Student: The target is a DUF4878 domain-containing protein from Chryseobacterium: MIKKLAYNTFLILIVLSFFSCSKKENKFDNPIFSFFHELNDKNVDSFMKSYYSEKPDYVLSQYRIVLNQLKNSDITITDYNHYEGEKINIDGDTKNIFIISHDQEIITSVKVEDKKVKYLLSINKGKELIGWL

The starting nanobody is: QVQLVESGGGLVQAGGSLRLSCAASGSISNIYVMGWYRQAPGKERELVAAIDFLDITKYADSVKGRFTISRDNAKNTVYLQMNSLKPEDTAVYYCNFESRTTIGKNDPVYDYWGKGTPVTVSS

Predicted complex (target, then binder):
């Protein structure tokens, strides 16, 4: 009985290890993964000026605060439609909107457009989204 | 323990169509990639199609133009529409969900696999 149980456990572990070792990670040209890879590799000011070169300085000042929170941090990215905690209310299209959190505390909401993290901060009136910075 | 459940496989004549479905039985947080793999007898498992959380897709060259992957974000469900089936498409088809808990550290990828659904394409 003990030898049968150990053998079956060993076979299960071998199969699981084989799947983990033999499967290559699916790498997509995903702008969110590219964003974090670049943010973590660069000085924040250098990253911000290259990635957000089209944004005015008053937006960049706000962005710097959030980027410093995100850089090299343990964060979770959740599709807005699947986030179950308290969140901003969006009346309209929620596609490509994501909530970035740390330990279930929201850091920011972002919107992906034009193959980049185009908007790093929402503009809210109370709990209602009224625009993006 | 979360289970992935495939459906929609079976026997079909060459030139026919099948639609595979795969859903998680429980909650999986932060599913970043959903995919379909296949394994024919005596061959290694190969990627067929994958779709990420931004709906960016990848296809094996052998199925491009014939197969379409899609997902239902609200239901954590992935689909594979297989058209113009060939005998060479005969295999066991497996769904796979990739999950990540964090970004910016050791971004671990956790894999969930279905038990597979057989597809047989007769000539």
């Amino acid at each position: 009985m003990i030898k049968k149980l150990a053998y079956n456990t060993f076979l299960i572990l071998i199969v699981l290890s084989f799947f983990s070792c033999s499967k290559k990670e699916n790498k997509f040209d995903n702008p969110i993964f590219s964003f974090f890879h670049e943010l973590n590799d660069k000085n924040v000011d250098s990253f911000m000026k290259s990635y957000y070169s089209e944004k005015p300085d008053y937006v960049l000042s706000q962005y710097r605060i959030v980027l410093n929170q995100l850089k090299n941090s343990d964060i979770t990215i959740t599709d807005y439609n699947h986030y179950e905690g308290e969140k901003i209310n969006i009346d309209g299209d929620t596609k490509n909107i994501f909530i970035i959190s740390h330990d279930q505390e929201i850091i920011t909401s972002v919107k992906v457009e034009d193959k980049k993290v185009k908007y790093l901060l929402s503009i809210n009136k109370g709990k209602e989204l009224i625009g993006w910075l | 323990q979360v289970q992935l459940v495939e459906s929609g496989g079976g026997l079909v004549q060459a030139g026919g169509s099948l639609r595979l479905s795969c859903a998680a039985s429980g909650s999986i947080s932060n599913i970043y990639v959903m995919g379909w793999y296949r394994q024919a007898p005596g061959k290694e498992r190969e990627l067929v199609a994958a779709i990420d959380f931004l709906d960016i897709t990848k296809y094996a060259d052998s199925v491009k133009g014939r197969f379409t992957i899609s997902r239902d974000n609200a239901k954590n469900t992935v689909y594979l529409q297989m058209n113009s089936l060939k005998p060479e498409d005969t295999a066991v088809y497996y769904c796979n969900f990739e999950s990540r808990t964090t970004i910016g550290k050791n971004d671990p990828v956790y894999d969930y696999w279905g038990k597979g659904t057989p597809v047989t394409v007769s000539s």

Tutor: All structures here are model-generated, and their effects on binding are predicted rather than measured.

Student: Numbering each chain sequentially, take the nanobody's tyrosine 32 to arginine, isoleucine 56 to valine and lysine 58 to methionine. True or false: binding changes very little.

Tutor: False; predicted binding deteriorates sharply. Originally Tyr32 rests on the target's Phe33, while Ile56 and Lys58 meet its Phe28. No reliable pose remains, so the starting nanobody is the current lead.

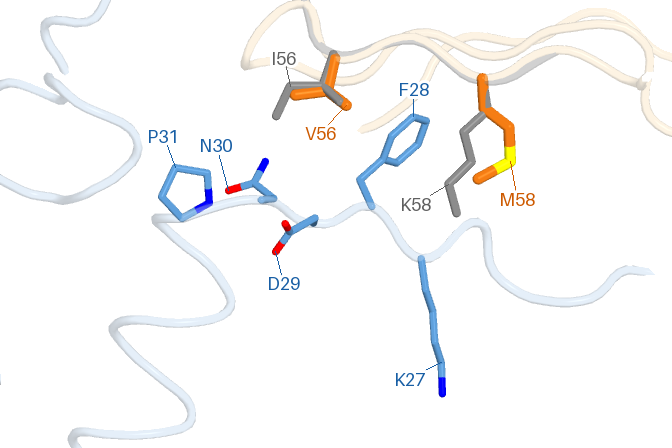
Lysine 58 to methionine and isoleucine 56 to valine, overlaid on the earlier pose near target Lys27 and Phe28 (old side chains gray, new orange, target blue). Throughout, dashed lines are the polar contacts of just the one model drawn; some don't hold up in repeat predictions, and the text doesn't count them.

Student: Does changing glutamate 98 to glutamine and isoleucine 103 to leucine improve binding?

Tutor: No, it is predicted to be much worse. Glu98 forms a salt bridge with target Lys23, and Ile103 nestles against target Phe33, Phe36, Ile75 and Ile77. Lost charge or altered branching could matter, but the new pose is too uncertain to tell.

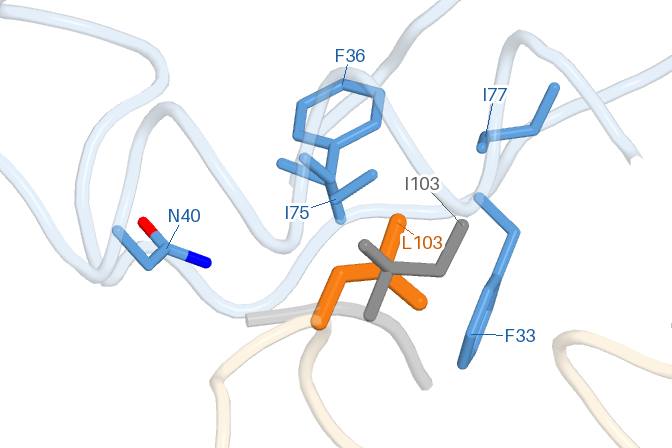
Isoleucine 103 to leucine, near target Phe33, Phe36 and Ile77.

Student: How does isoleucine 103 to serine alone affect the bound state?

Tutor: It is strongly destabilised in the model, with no dependable pose. Small, polar serine presumably cannot cover that hydrophobic patch.

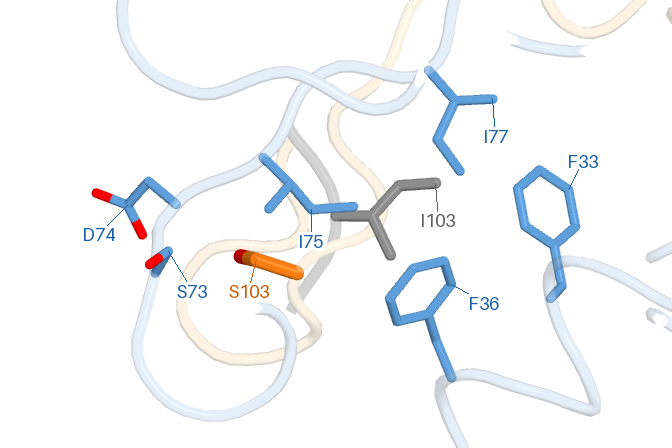
Isoleucine 103 to serine, near target Phe33, Phe36 and Ile75.

Student: Do asparagine 30 to tyrosine and threonine 101 to isoleucine make a stronger partner?

Tutor: No, a far weaker one is predicted, without a settled pose. The nanobody's Asn30 grazes target Thr76 through Thr78, and Thr101's backbone hydrogen-bonds to Thr76. Bulkier replacements may crowd that strand.

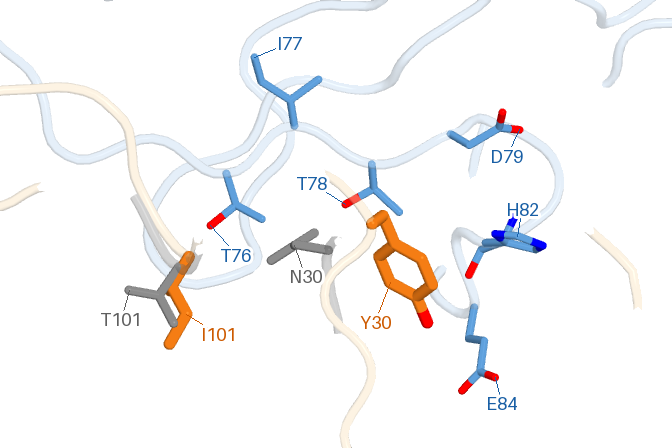
Asparagine 30 to tyrosine and threonine 101 to isoleucine, overlaid on the earlier pose near target Thr76 and Thr78.

Student: True or false: isoleucine 56 to valine alone matters little.

Tutor: False; computed binding falls steeply, and the pose becomes unreliable. Valine is only one carbon shorter, suggesting that the fit against target Phe28 is exacting. This change could by itself explain the first design's result.

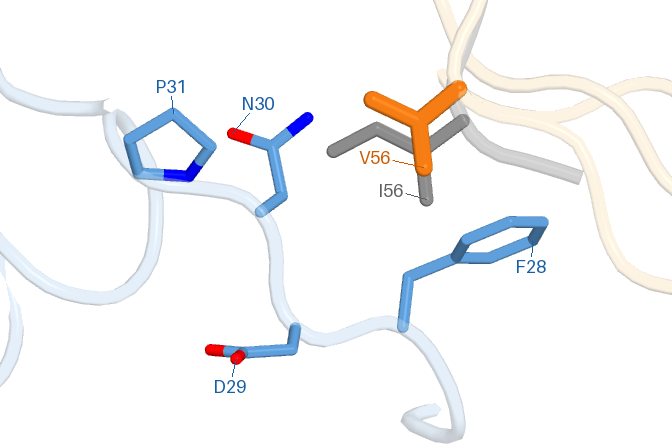
Isoleucine 56 to valine, beside target Phe28.

Student: Does combining valine 33 to arginine, glycine 104 to threonine and aspartate 111 to glutamine help?

Tutor: No, predicted binding is much worse, with no trustworthy pose. Val33 sits against target Asn26 and Phe28, where arginine may be too large. Gly104 only brushes target Asn40, but Asp111 has a salt bridge to target Lys23 that glutamine cannot keep.

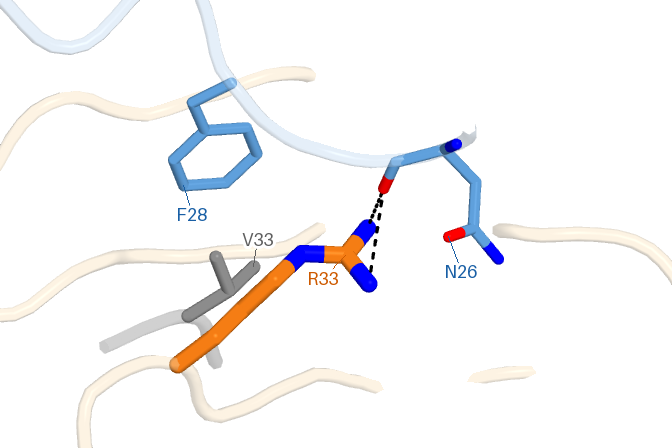
Valine 33 to arginine, near target Asn26 and Phe28.

Student: What about valine 33 to alanine, lysine 58 to isoleucine and asparagine 106 to glycine?

Tutor: The modelled complex is stabilised, making this the current lead. Ala33 leaves target Asn26 but keeps touching Phe28. Position 58 trades a hydrogen bond to target Lys27's backbone for packing against that residue, and still meets Phe28. Position 106 has no lasting contact either way. Nonpolar surroundings plausibly suit Phe28, though no change is isolated.

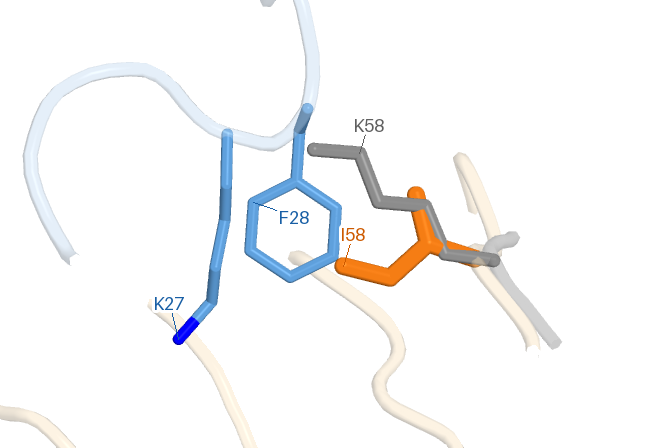
Lysine 58 to isoleucine, beside target Lys27 and Phe28.

Student: Do phenylalanine 53 to tyrosine, leucine 54 to tryptophan and isoleucine 103 to asparagine give a stronger partner?

Tutor: No, a far weaker one is expected, with no convincing pose. Phe53 and Leu54 both lie against target Ile32 and Phe98, where extra bulk may not fit. Asparagine also puts a polar group at 103, as serine did.

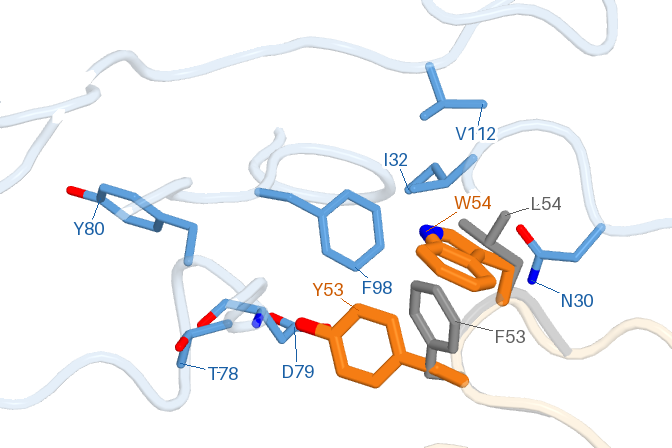
Leucine 54 to tryptophan and phenylalanine 53 to tyrosine, overlaid on the earlier pose near target Ile32 and Phe98.

Student: True or false: phenylalanine 53 to glycine makes little difference.

Tutor: False; predicted binding deteriorates. The ring contacts target Asn30, Ile32, Phe33 and Phe98, whereas glycine merely skims Phe98. New contacts elsewhere apparently do not compensate.

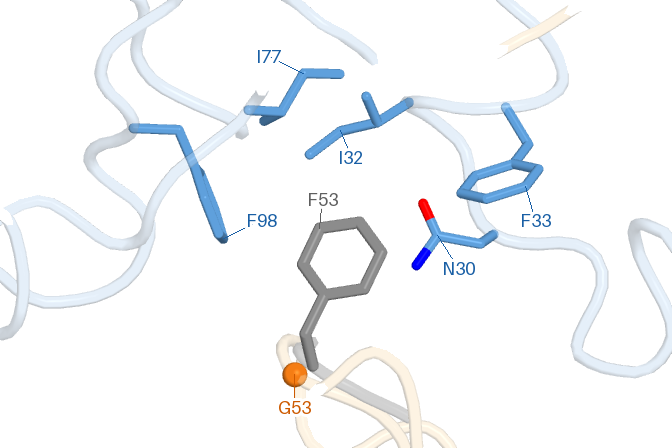
Phenylalanine 53 to glycine, near target Asn30, Ile32 and Phe98.

Student: Does changing isoleucine 51 to leucine and glycine 104 to aspartate improve binding?

Tutor: No, it worsens the prediction. Position 51 hardly reaches target Phe28 either way. Gly104 grazes target Ser73 and Asp74, while Asp104 lies against Phe36, probably a poor setting for a charge. Ile103 also loses its backbone hydrogen bond to target Ile75.

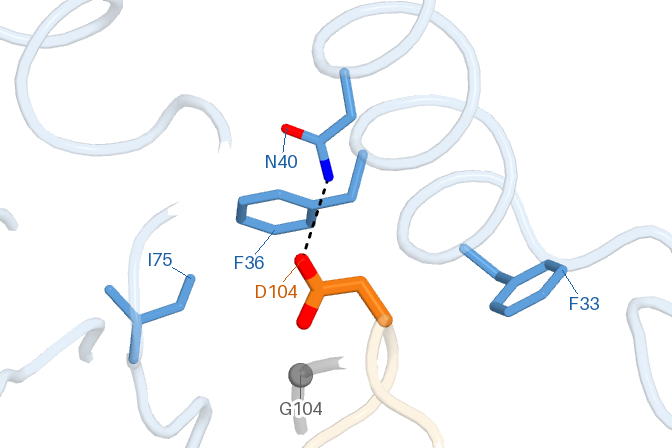
Glycine 104 to aspartate near target Phe36, with the old binder overlaid on the new pose.

Student: How do threonine 102 to leucine, lysine 105 to threonine and aspartate 111 to tyrosine affect the complex?

Tutor: It is greatly destabilised in the model. The pose shifts, position 102 moves from target Asp74 to Ile32, Phe33 and Ile77, and the nanobody's Phe53 loses Phe33. Leucine may disrupt existing packing. Positions 105 and 111 make no persistent contact before or after.

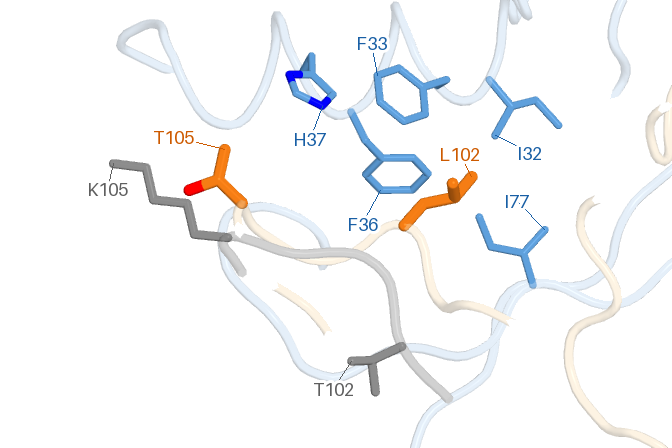
Threonine 102 to leucine and lysine 105 to threonine, with target Ile32, Phe33 and Ile77 and the old binder overlaid on the new pose.

Student: Do isoleucine 56 to alanine, glutamate 98 to leucine and aspartate 111 to serine make a stronger partner?

Tutor: No, a much weaker one is predicted, lacking a credible pose. Asp111 has no stable contact to lose, but alanine shortens the side chain against target Phe28, and leucine removes Glu98's salt bridge, now with target Lys27. Either could be responsible.

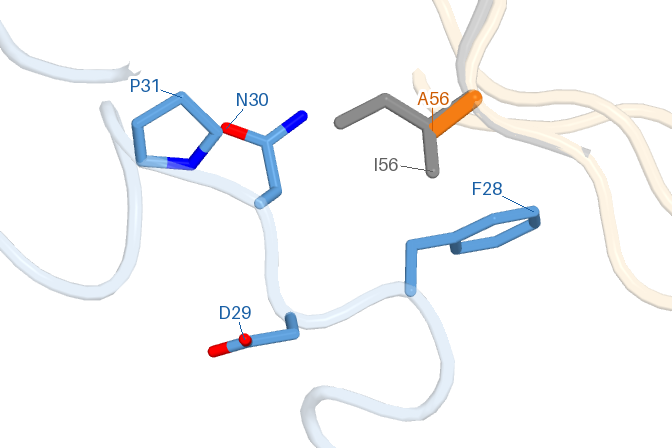
Isoleucine 56 to alanine, overlaid on the earlier pose beside target Phe28.

Student: True or false: phenylalanine 53 to asparagine with threonine 102 to serine changes binding very little.

Tutor: False; predicted binding improves, and this becomes the current lead. Asn53 gives up target Ile32 and Phe33 but keeps Phe98 and hydrogen-bonds to target Asn30, as glycine's absent side chain could not. Position 102 eases away from target Asp74. The pose shifts too, so the credit cannot be divided.

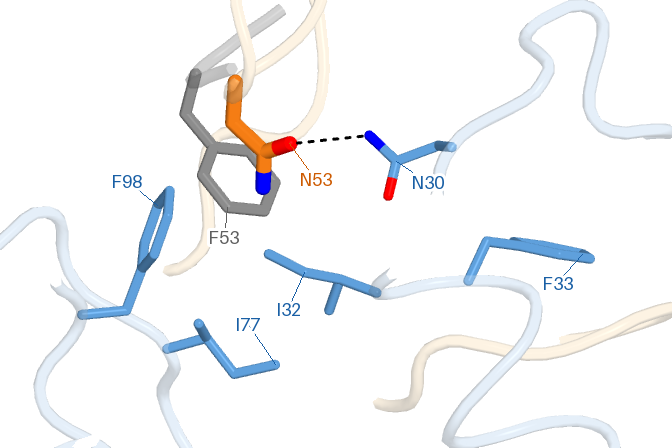
Phenylalanine 53 to asparagine, near target Asn30 and Phe98.

Student: Does proline 108 to lysine improve binding?

Tutor: Yes, greatly, by prediction, so it joins the current lead. Proline only brushes target Cys21 through Lys23, and lysine finds no regular partner. The benefit seems indirect: removing proline may let the CDR3 loop resettle. The nanobody's Ser27, Arg100 and Ser102 gain hydrogen bonds to target Glu84, Glu25's backbone and Asp74, respectively.

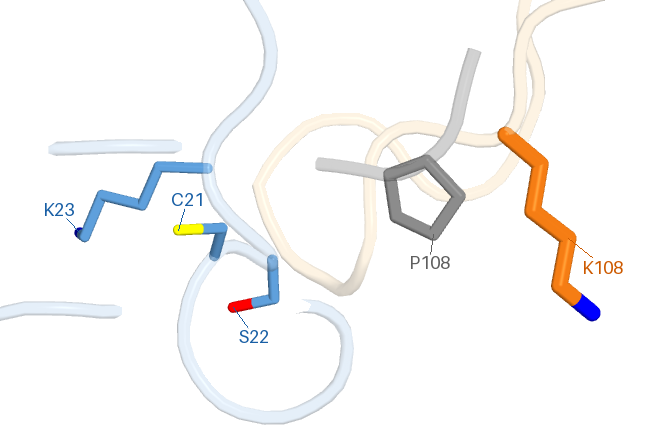
Proline 108 to lysine, with target Cys21, Ser22 and Lys23.

Student: What does aspartate 107 to glutamine do to the bound state?

Tutor: It is heavily destabilised in the model. Asp107 hydrogen-bonds to target His37, whereas glutamine just grazes Phe33. The new bonds from Ser27 and Arg100 vanish too. Although others form, the aspartate appears to hold the better arrangement in place.

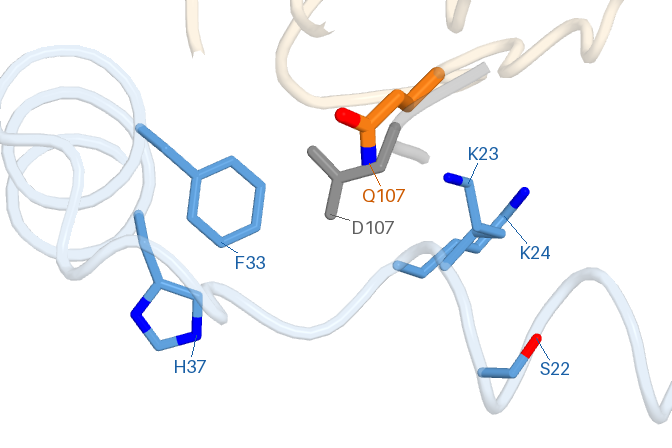
Aspartate 107 to glutamine, near target Phe33 and His37.

Student: Do glycine 104 to serine and lysine 105 to tyrosine give a stronger partner?

Tutor: No, a weaker one is expected. Position 104 swaps a backbone hydrogen bond to target Asn40 for a bond to Ser73's backbone. Lys105 forms a salt bridge with target Asp74 and hydrogen-bonds to Asn72's backbone, while tyrosine scarcely touches Asn40. Those losses probably contribute, as may Asp107 releasing target His37.

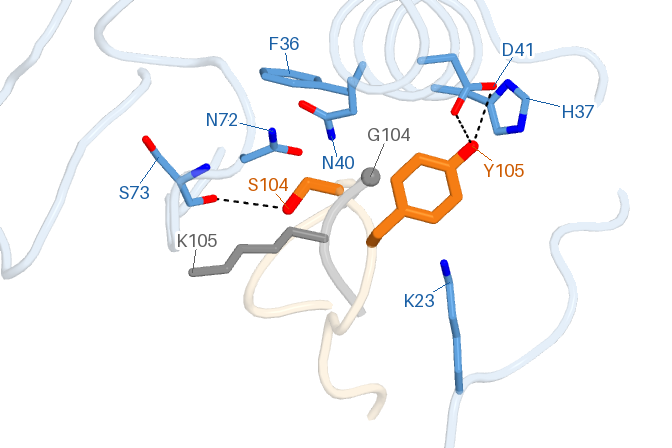
Lysine 105 to tyrosine and glycine 104 to serine, near target Asn40, Asn72 and Ser73.

Student: True or false: serine 27 to tyrosine matters little.

Tutor: False; computed binding deteriorates. Serine hydrogen-bonds to target Glu84, while tyrosine only leans against it. Gly104 and Lys105 lose hydrogen bonds as well, suggesting that the larger residue nudges the whole nanobody.

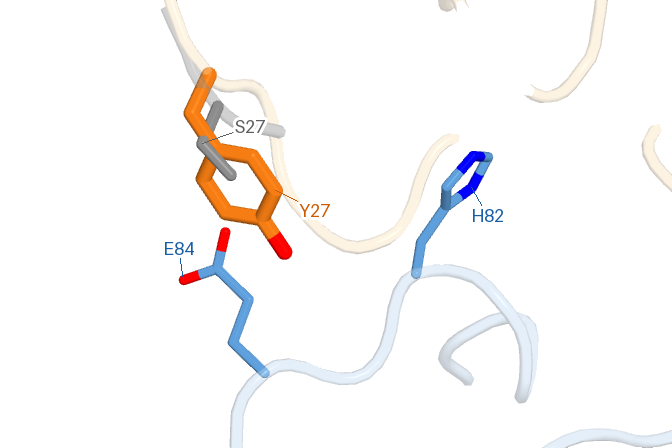
Serine 27 to tyrosine, near target His82 and Glu84.

Student: Which design is best overall?

Tutor: The one carrying Ala33, Asn53, Ile58, Ser102, Gly106 and Lys108, predicted to bind far better than the start, in a well-defined pose: QVQLVESGGGLVQAGGSLRLSCAASGSISNIYAMGWYRQAPGKERELVAAIDNLDITIYADSVKGRFTISRDNAKNTVYLQMNSLKPEDTAVYYCNFESRTSIGKGDKVYDYWGKGTPVTVSS

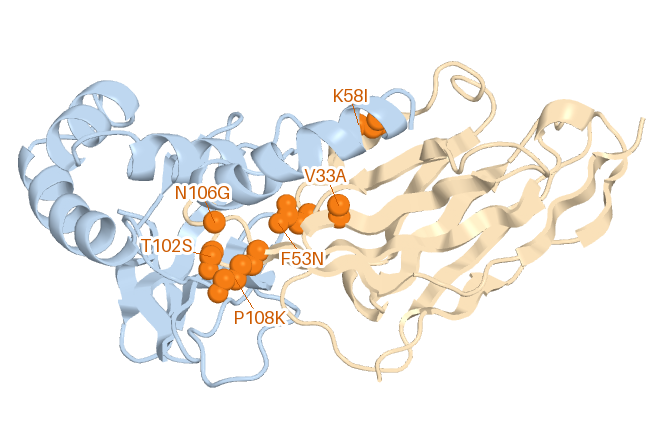
The final complex, with the target pale blue, the nanobody pale orange and the changed side chains as orange spheres.

Student: So what does this target want?

Tutor: The predictions favor hydrophobic cover for its aromatic residues: the nanobody's Ala33, Ile56 and Ile58 around target Phe28, Ile103 on Phe33 and Phe36, and Leu54 on Ile32 and Phe98.

Around these, they favor well-placed polar groups: Ser27 for target Glu84, Asn53 for Asn30, Glu98 for Lys27, Ser102 and Lys105 for Asp74, and Asp107 for His37. They also prefer lysine to proline at 108.

The clearest things to avoid are shortening Ile56, making 103 polar, emptying 53, putting a bulky ring at 27 and neutralising Asp107. Replacing Gly104 also looks unfavorable, though that change never appears alone.